The target is a thioredoxin-like fold domain-containing protein from Sphingomonadales.

Target sequence: MDRRTMLSVPLALAVNGVAPARGQSAPLKSNQTPEANRAIDAALAGWPMVLHGPGKRPDIVILTLKSCGFCRALHRDFPQPSRGRTYGYLIGTFVTDTKAVALSLFKNPTVANFQAYMAGTLEPQAGTPTAADNALYLGVRDRLLALHALGLRGTPLVMIRRPDGWHAATGFGAAARERMTRYG

Starting binder sequence: MSYRELFKGMTPKEIDKEFGKLLKQVPKMTEEELEDLLVALELFYQYLDNNPDFSDYPFYFPLQ

Modelled complex:
Amino acid sequence: MDRRTMLSVPLALAVNGVAPARGQSAPLKSNQTPEANRAIDAALAGWPMVLHGPGKRPDIVILTLKSCGFCRALHRDFPQPSRGRTYGYLIGTFVTDTKAVALSLFKNPTVANFQAYMAGTLEPQAGTPTAADNALYLGVRDRLLALHALGLRGTPLVMIRRPDGWHAATGFGAAARERMTRYG
Amino acid sequence: MSYRELFKGMTPKEIDKEFGKLLKQVPKMTEEELEDLLVALELFYQYLDNNPDFSDYPFYFPLQ
Repeated sequence: MDRRTMLSVPLALAVNGVAPARGQSAPLKSNQTPEANRAIDAALAGWPMVLHGPGKRPDIVILTLKSCGFCRALHRDFPQPSRGRTYGYLIGTFVTDTKAVALSLFKNPTVANFQAYMAGTLEPQAGTPTAADNALYLGVRDRLLALHALGLRGTPLVMIRRPDGWHAATGFGAAARERMTRYG
Repeated sequence: MSYRELFKGMTPKEIDKEFGKLLKQVPKMTEEELEDLLVALELFYQYLDNNPDFSDYPFYFPLQ
């Protein structure tokens, strides 16, 4: 491709560069009933969620398994929020993770500890769990089961907060990538 | 009771529907039953993750 040809083409496209994006899609709407939205908010309220971004509440909640290839792809491609948004990270299973690793994250739910969890390098909590540790662990398990009972199953599960409620979907294919590009 | 035997011969959509029924029973489950359910769910999610046909579908079945 000739430099002169490429220079002409980019300049013309720059003049009209936003047109395809302006006409492509309606705003994303909630796909949850008002009752489901209230139950989701209740389940999230006590979760020791990792918050990444400037907000005290997440705009986007992402339920992850470290063993999940689509989850790793999501976190590789969207490693941090943009445009003033806040991600909330949840982990989605207690079978492939030891209780001690899960407790390390739940007791110190920082972005750095979530990143270590995903990398498989988060140090497990030492010693025997206390009664409070057990209550924390089981409380998170119960909240995970509550989300699953609402139909919010699979990983990665991405819940995007919209004015009318949550839009929830699982997977990380083309549609999920487009939603994260636009709303993430 | 083994939830893996319950799901033999079913499509992913049929399996997810059965999990929806089981999840309504959670308040009545023993701790052992809850552990078995969590194992079955993780195995199902690993199955979905290992199948490229599901990478382009939001695998969400509203059960509300």

Every structure and every effect on binding described here was computed, and none was measured.

The first candidate changed binder Tyr45 to Phe, and predicted affinity fell sharply. In the parent sequence, this third-helix tyrosine lay against target His148, Arg153 and Gly154, hydrogen bonding to His148 and the Gly154 backbone. Phenylalanine keeps the ring but lacks the hydroxyl, so the starting design may have depended on those bonds. The variant could not be placed reliably on the target, leaving that inference unchecked.

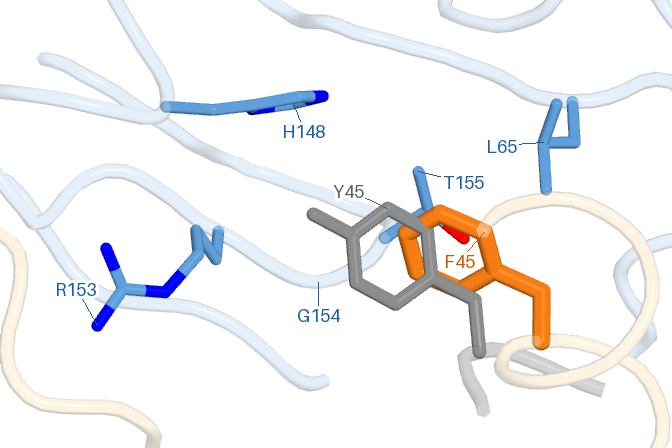
Tyr45 to Phe, overlaid on the parent pose near target His148, Arg153 and Gly154, with the old side chain gray, the new one orange and target residues blue. Only one of the repeated predictions is pictured each time, with dashes for its possible hydrogen bonds; the discussion ignores those that don't recur across predictions.

The next candidate combined Asp16 to Gly, Leu23 to Tyr and Ser55 to Val, for a large predicted loss. In the binder's second helix, Asp16 had formed a salt bridge with target Arg153, and Leu23 had rested on His148, Ala149 and Arg153. Binder Ser55, in a loop, had touched target Phe70 and made a backbone hydrogen bond with Gly173. Lost charge, added bulk or a branched loop residue could each be responsible, and no dependable pose emerged.

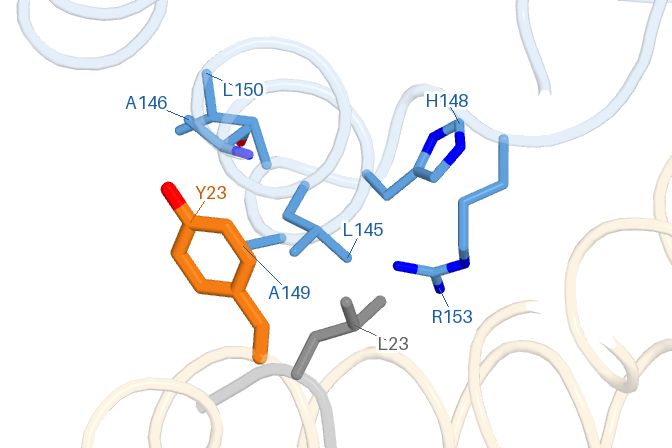
Leu23 to Tyr, overlaid on the parent pose beside target His148, Ala149 and Arg153.

Swapping binder Leu34 to Phe also ranked far worse. This third-helix leucine had only grazed target Arg141 and Leu145, and the variant's placement was uncertain. Such light contact explains little, although a rigid aromatic ring may be hard to accommodate there.

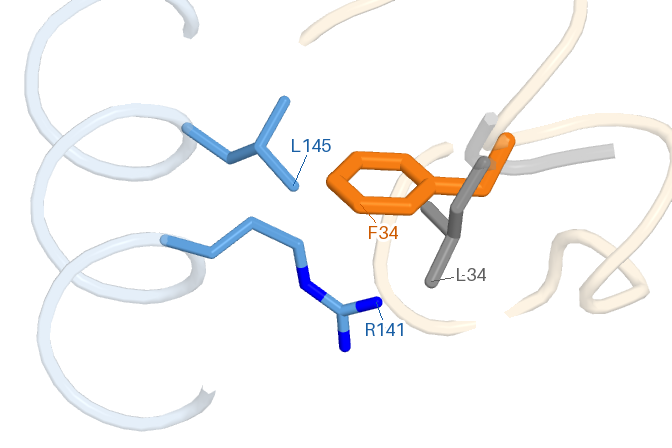
Leu34 to Phe, overlaid on the parent pose near target Arg141 and Leu145.

Together, binder Leu23 to Trp, Glu31 to Trp and Leu38 to Trp were predicted to destabilize the complex severely. Leu23 had covered target His148, Ala149 and Arg153, while in the third helix Glu31 had paired with target Arg141 and Leu38 had nestled against Arg141 and Leu145. The tryptophans removed a charge and probably crowded occupied sites, but the model settled on no clear arrangement, and no single swap could be blamed.

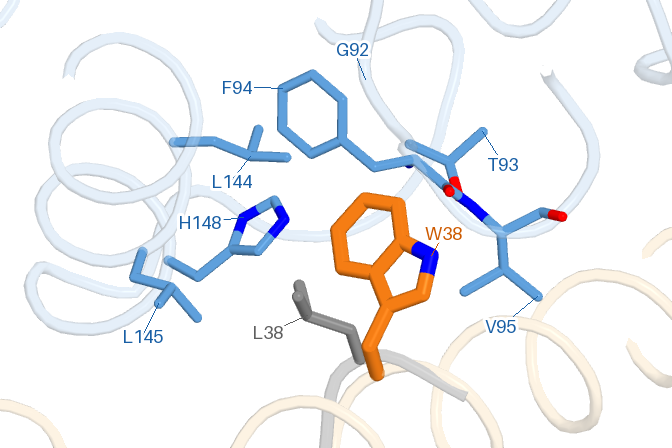
Leu38 to Trp, overlaid on the parent pose among target Phe94, Val95, Leu144 and Leu145.

With binder Asp49 to Gly, predicted affinity rose. The aspartate, late in the third helix, had touched target Cys68 and hydrogen bonded to the backbone of Gly69 and Phe70. Glycine bonded to the same residues through its own backbone. Nearby, binder Gln46 gained contact with target Ser67, and binder Asn50 reached Cys68 and the Ser67 backbone, although Tyr45 lost its bond to target Gly154. Removing the aspartate plausibly let the helix settle against this target loop. This candidate became the parent sequence.

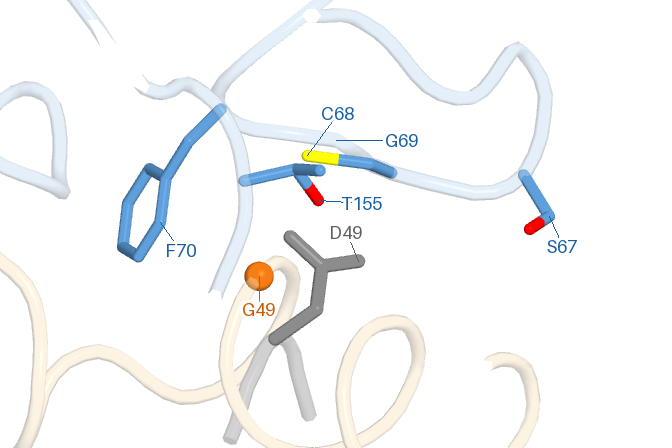
Asp49 to Gly beside target Ser67, Cys68, Gly69 and Phe70.

Changing binder Phe54 to Asp brought a predicted loss. This loop phenylalanine had merely brushed target Phe70, whereas the aspartate lay against Gly173. Binder Ser55 lost its backbone hydrogen bonds to target Phe172 and Gly173, and binder Asp56 lost contact with Gly173. The new contact seems to have come at the expense of its neighbors' alignment.

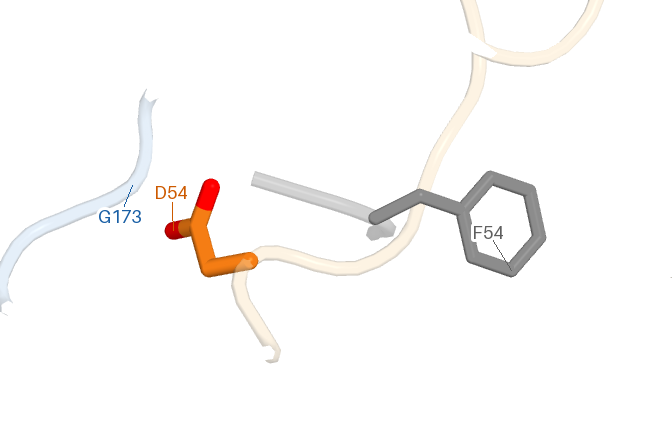
Phe54 to Asp near target Gly173, with the old binder overlaid on the new pose.

The candidate carrying binder Glu31 to His ranked far worse. The salt bridge to target Arg141 disappeared, and histidine found no lasting partner. The pose shifted as well: binder Glu42 traded its hydrogen bond to target Thr93 for contact with Phe94, and binder Tyr45 left target Leu65. A mostly neutral histidine apparently could not replace a negative charge facing arginine.

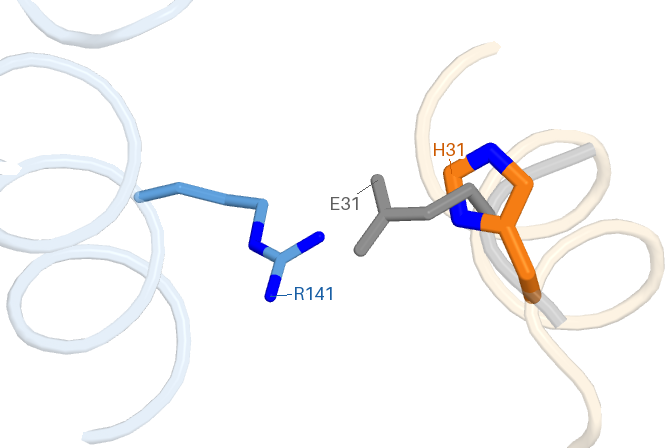
Glu31 to His near target Arg141.

Binder Leu34 to Phe was tried again, now alongside Gly49, and predicted affinity dropped steeply. Leucine had leaned on target Leu145, and phenylalanine contacted both Leu145 and Arg141. Binder Asp16 lost its backbone hydrogen bond to target Arg153 and Glu42 its bond to Thr93, while Glu42 and Tyr45 gained contact with target Phe94. The ring may have nudged the helices out of position, but these changes do not clearly explain so large a loss.

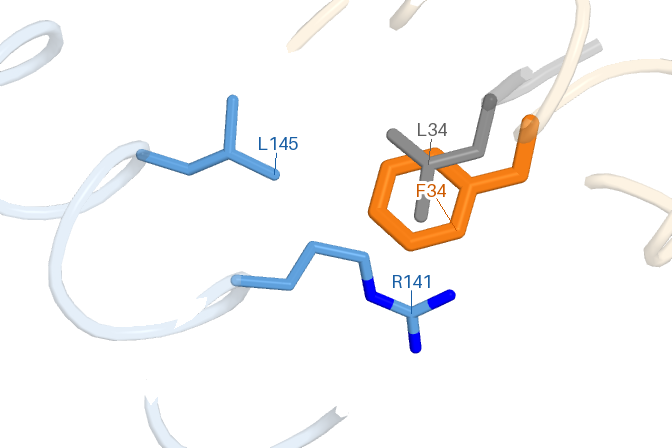
Leu34 to Phe against target Arg141 and Leu145.

Binder Gly49 to Arg left predicted affinity about level. The backbone bonds to target Gly69 and Phe70 gave way to contacts farther off, as the long side chain lay along Thr170 and Gly171 and hydrogen bonded to Thr170 and the Arg153 backbone. One set of interactions seemingly compensated for the other, so small size was not essential here. The parent sequence kept its glycine.

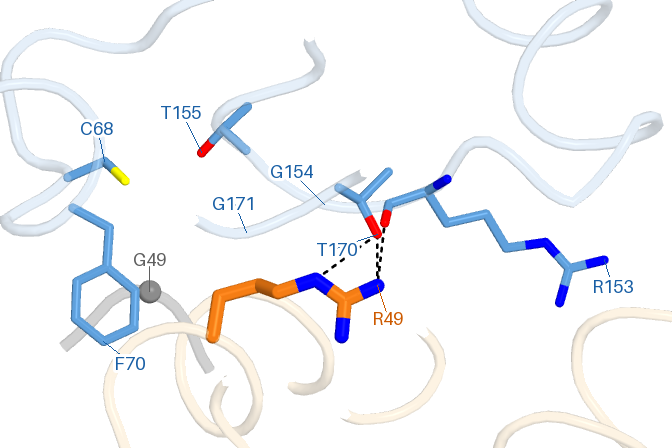
Gly49 to Arg with target Phe70, Arg153, Thr170 and Gly171.

Trimming binder Val39 to Ala made no appreciable difference to the ranking. Both residues touched target Val95 from the third helix, and binder Val26 picked up contact with target Leu145. A methyl group appeared sufficient at this spot, but the swap was not carried forward.

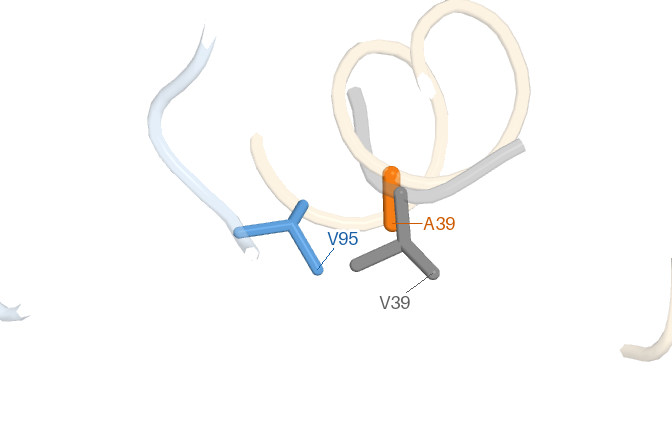
Val39 to Ala next to target Val95.

A large predicted loss followed binder Glu31 to Lys. The salt bridge to target Arg141 was again gone, with no steady contact in its place, and again binder Glu42 lost its bond to target Thr93 and Tyr45 its contact with Leu65. Since histidine and lysine both fared badly, the missing negative charge was the likeliest shared cause.

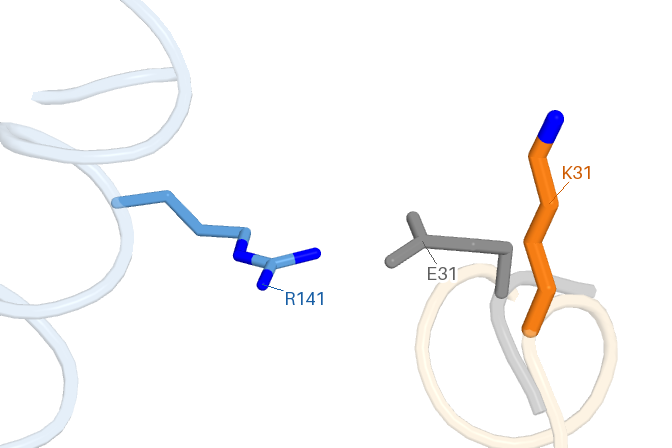
Glu31 to Lys near target Arg141.

Binder Phe61 to Ser was predicted to stabilize the complex. This phenylalanine in the C-terminal loop had made no consistent target contact, and serine only skimmed target Gly151. The gains lay elsewhere, with binder Tyr60 settling on target Gly151 and Leu152, and binder Val26 on Leu145. Shedding a bulky ring may have let the tail approach the target. Ser61 joined Gly49 in the parent sequence.

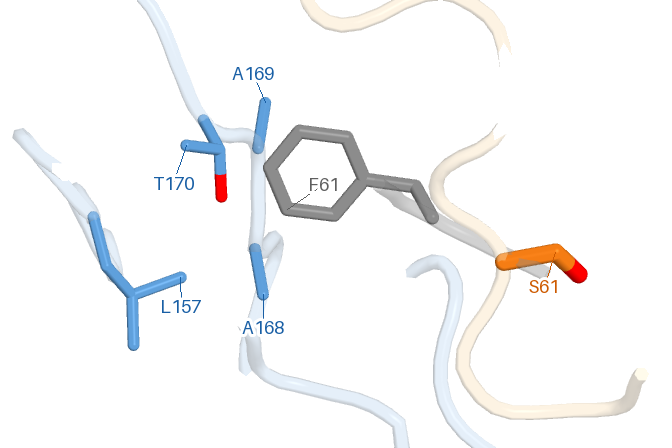
Phe61 to Ser near target Leu157, Ala168, Ala169 and Thr170.

A candidate combining binder Leu34 to Lys, Tyr45 to Phe and Ser55 to Ala ranked better. Lys34 lay against target Arg141 and Leu145, which leucine had only grazed in the parent sequence. Its flexible hydrocarbon stem may suit that surface, despite bringing a like charge near Arg141. Phe45 gave up the hydrogen bond to target His148 and contact with Leu65, but stayed on His148, Arg153 and Gly154 and added Thr155. Ala55 kept contact with target Phe70 and the backbone bond to Gly173, losing the one to Phe172. Elsewhere, binder Glu31 added a backbone bond to target Arg141, Leu37 reached Leu145 and Leu38 reached Leu144, while binder Val26 left Leu145 and Glu35 lost its bonds to Thr96.

No single swap could be credited, and all three entered the parent sequence. Tyr45 to Phe alone had been very costly in the starting design, so its effect evidently depended on context. Perhaps the hydroxyl mattered less once the bond to target Gly154 had already gone.

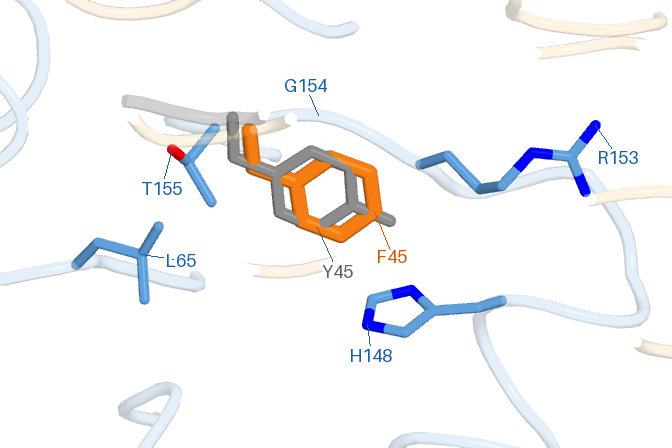
Tyr45 to Phe among target Leu65, His148, Arg153, Gly154 and Thr155.

For binder Pro58 to Tyr, the ranking was essentially unchanged. Both residues made only glancing contact with target Thr170, so the larger ring apparently found little to engage from this loop position. Proline was retained.

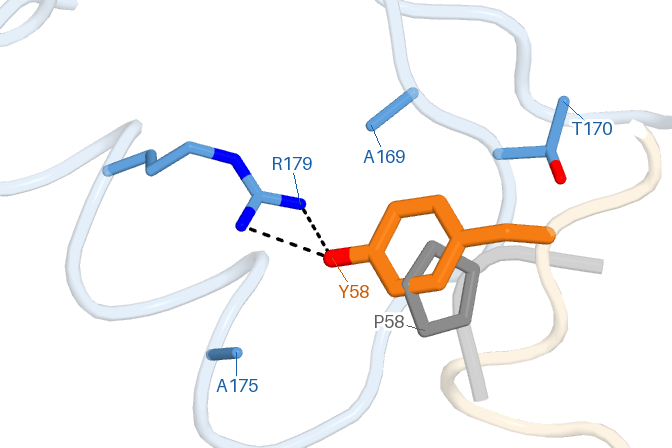
Pro58 to Tyr near target Thr170.

Predicted affinity fell heavily with binder Gly20 to Trp, Lys34 to Tyr and Ser61 to Phe. Gly20, in the second helix, had just touched target Arg153, Lys34 had rested on Arg141 and Leu145, and Ser61 had brushed Asn31, Gly151 and Ala168. No trustworthy pose was obtained, and the effects could not be separated. Still, an aromatic ring at position 34 and phenylalanine at 61 had each been disfavored before.

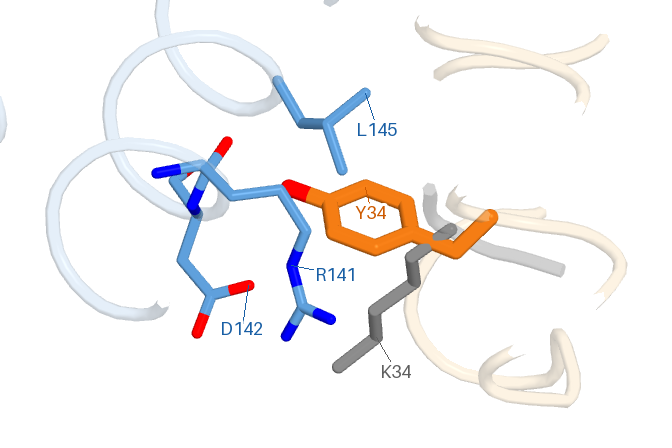
Lys34 to Tyr, overlaid on the parent pose near target Arg141, Asp142 and Leu145.

The best design overall carried Leu34 to Lys, Tyr45 to Phe, Asp49 to Gly, Ser55 to Ala and Phe61 to Ser. It ranked far better than the start, and its interface was predicted with confidence.

Final binder sequence: MSYRELFKGMTPKEIDKEFGKLLKQVPKMTEEEKEDLLVALELFFQYLGNNPDFADYPFYSPLQ

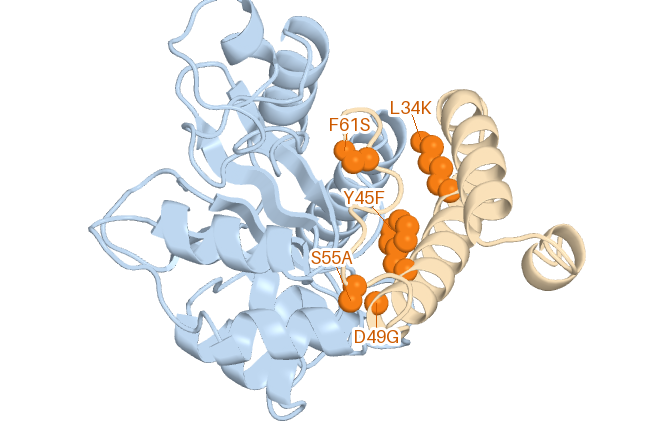
The final complex, with the target pale blue, the binder pale orange and the side chains that differ from the start as orange spheres.

For this target, the predictions favor a helix that presents an acid at binder position 31 to target Arg141, with leucines at 37 and 38 against the Leu145 region. In the best model, binder Glu42 bonded to the target backbone from Thr93 to Val95, and an aromatic ring at 45 covered His148, Arg153 and Gly154. Binder Asp16 and Leu23 also engaged target Arg153, though neither was tested alone. At the target loop from Ser67 to Phe70, the predictions favor glycine over aspartate at binder 49, flanked by polar Gln46 and Asn50, with arginine a comparable alternative. They also favor keeping the backbone of binder 55 paired with target Gly173, and serine over phenylalanine at 61, while positions 39 and 58 tolerated the swaps tried. They disfavor losing the acid at 31, placing an aromatic ring at 34, putting aspartate at 54, and adding several bulky rings to the interface at once.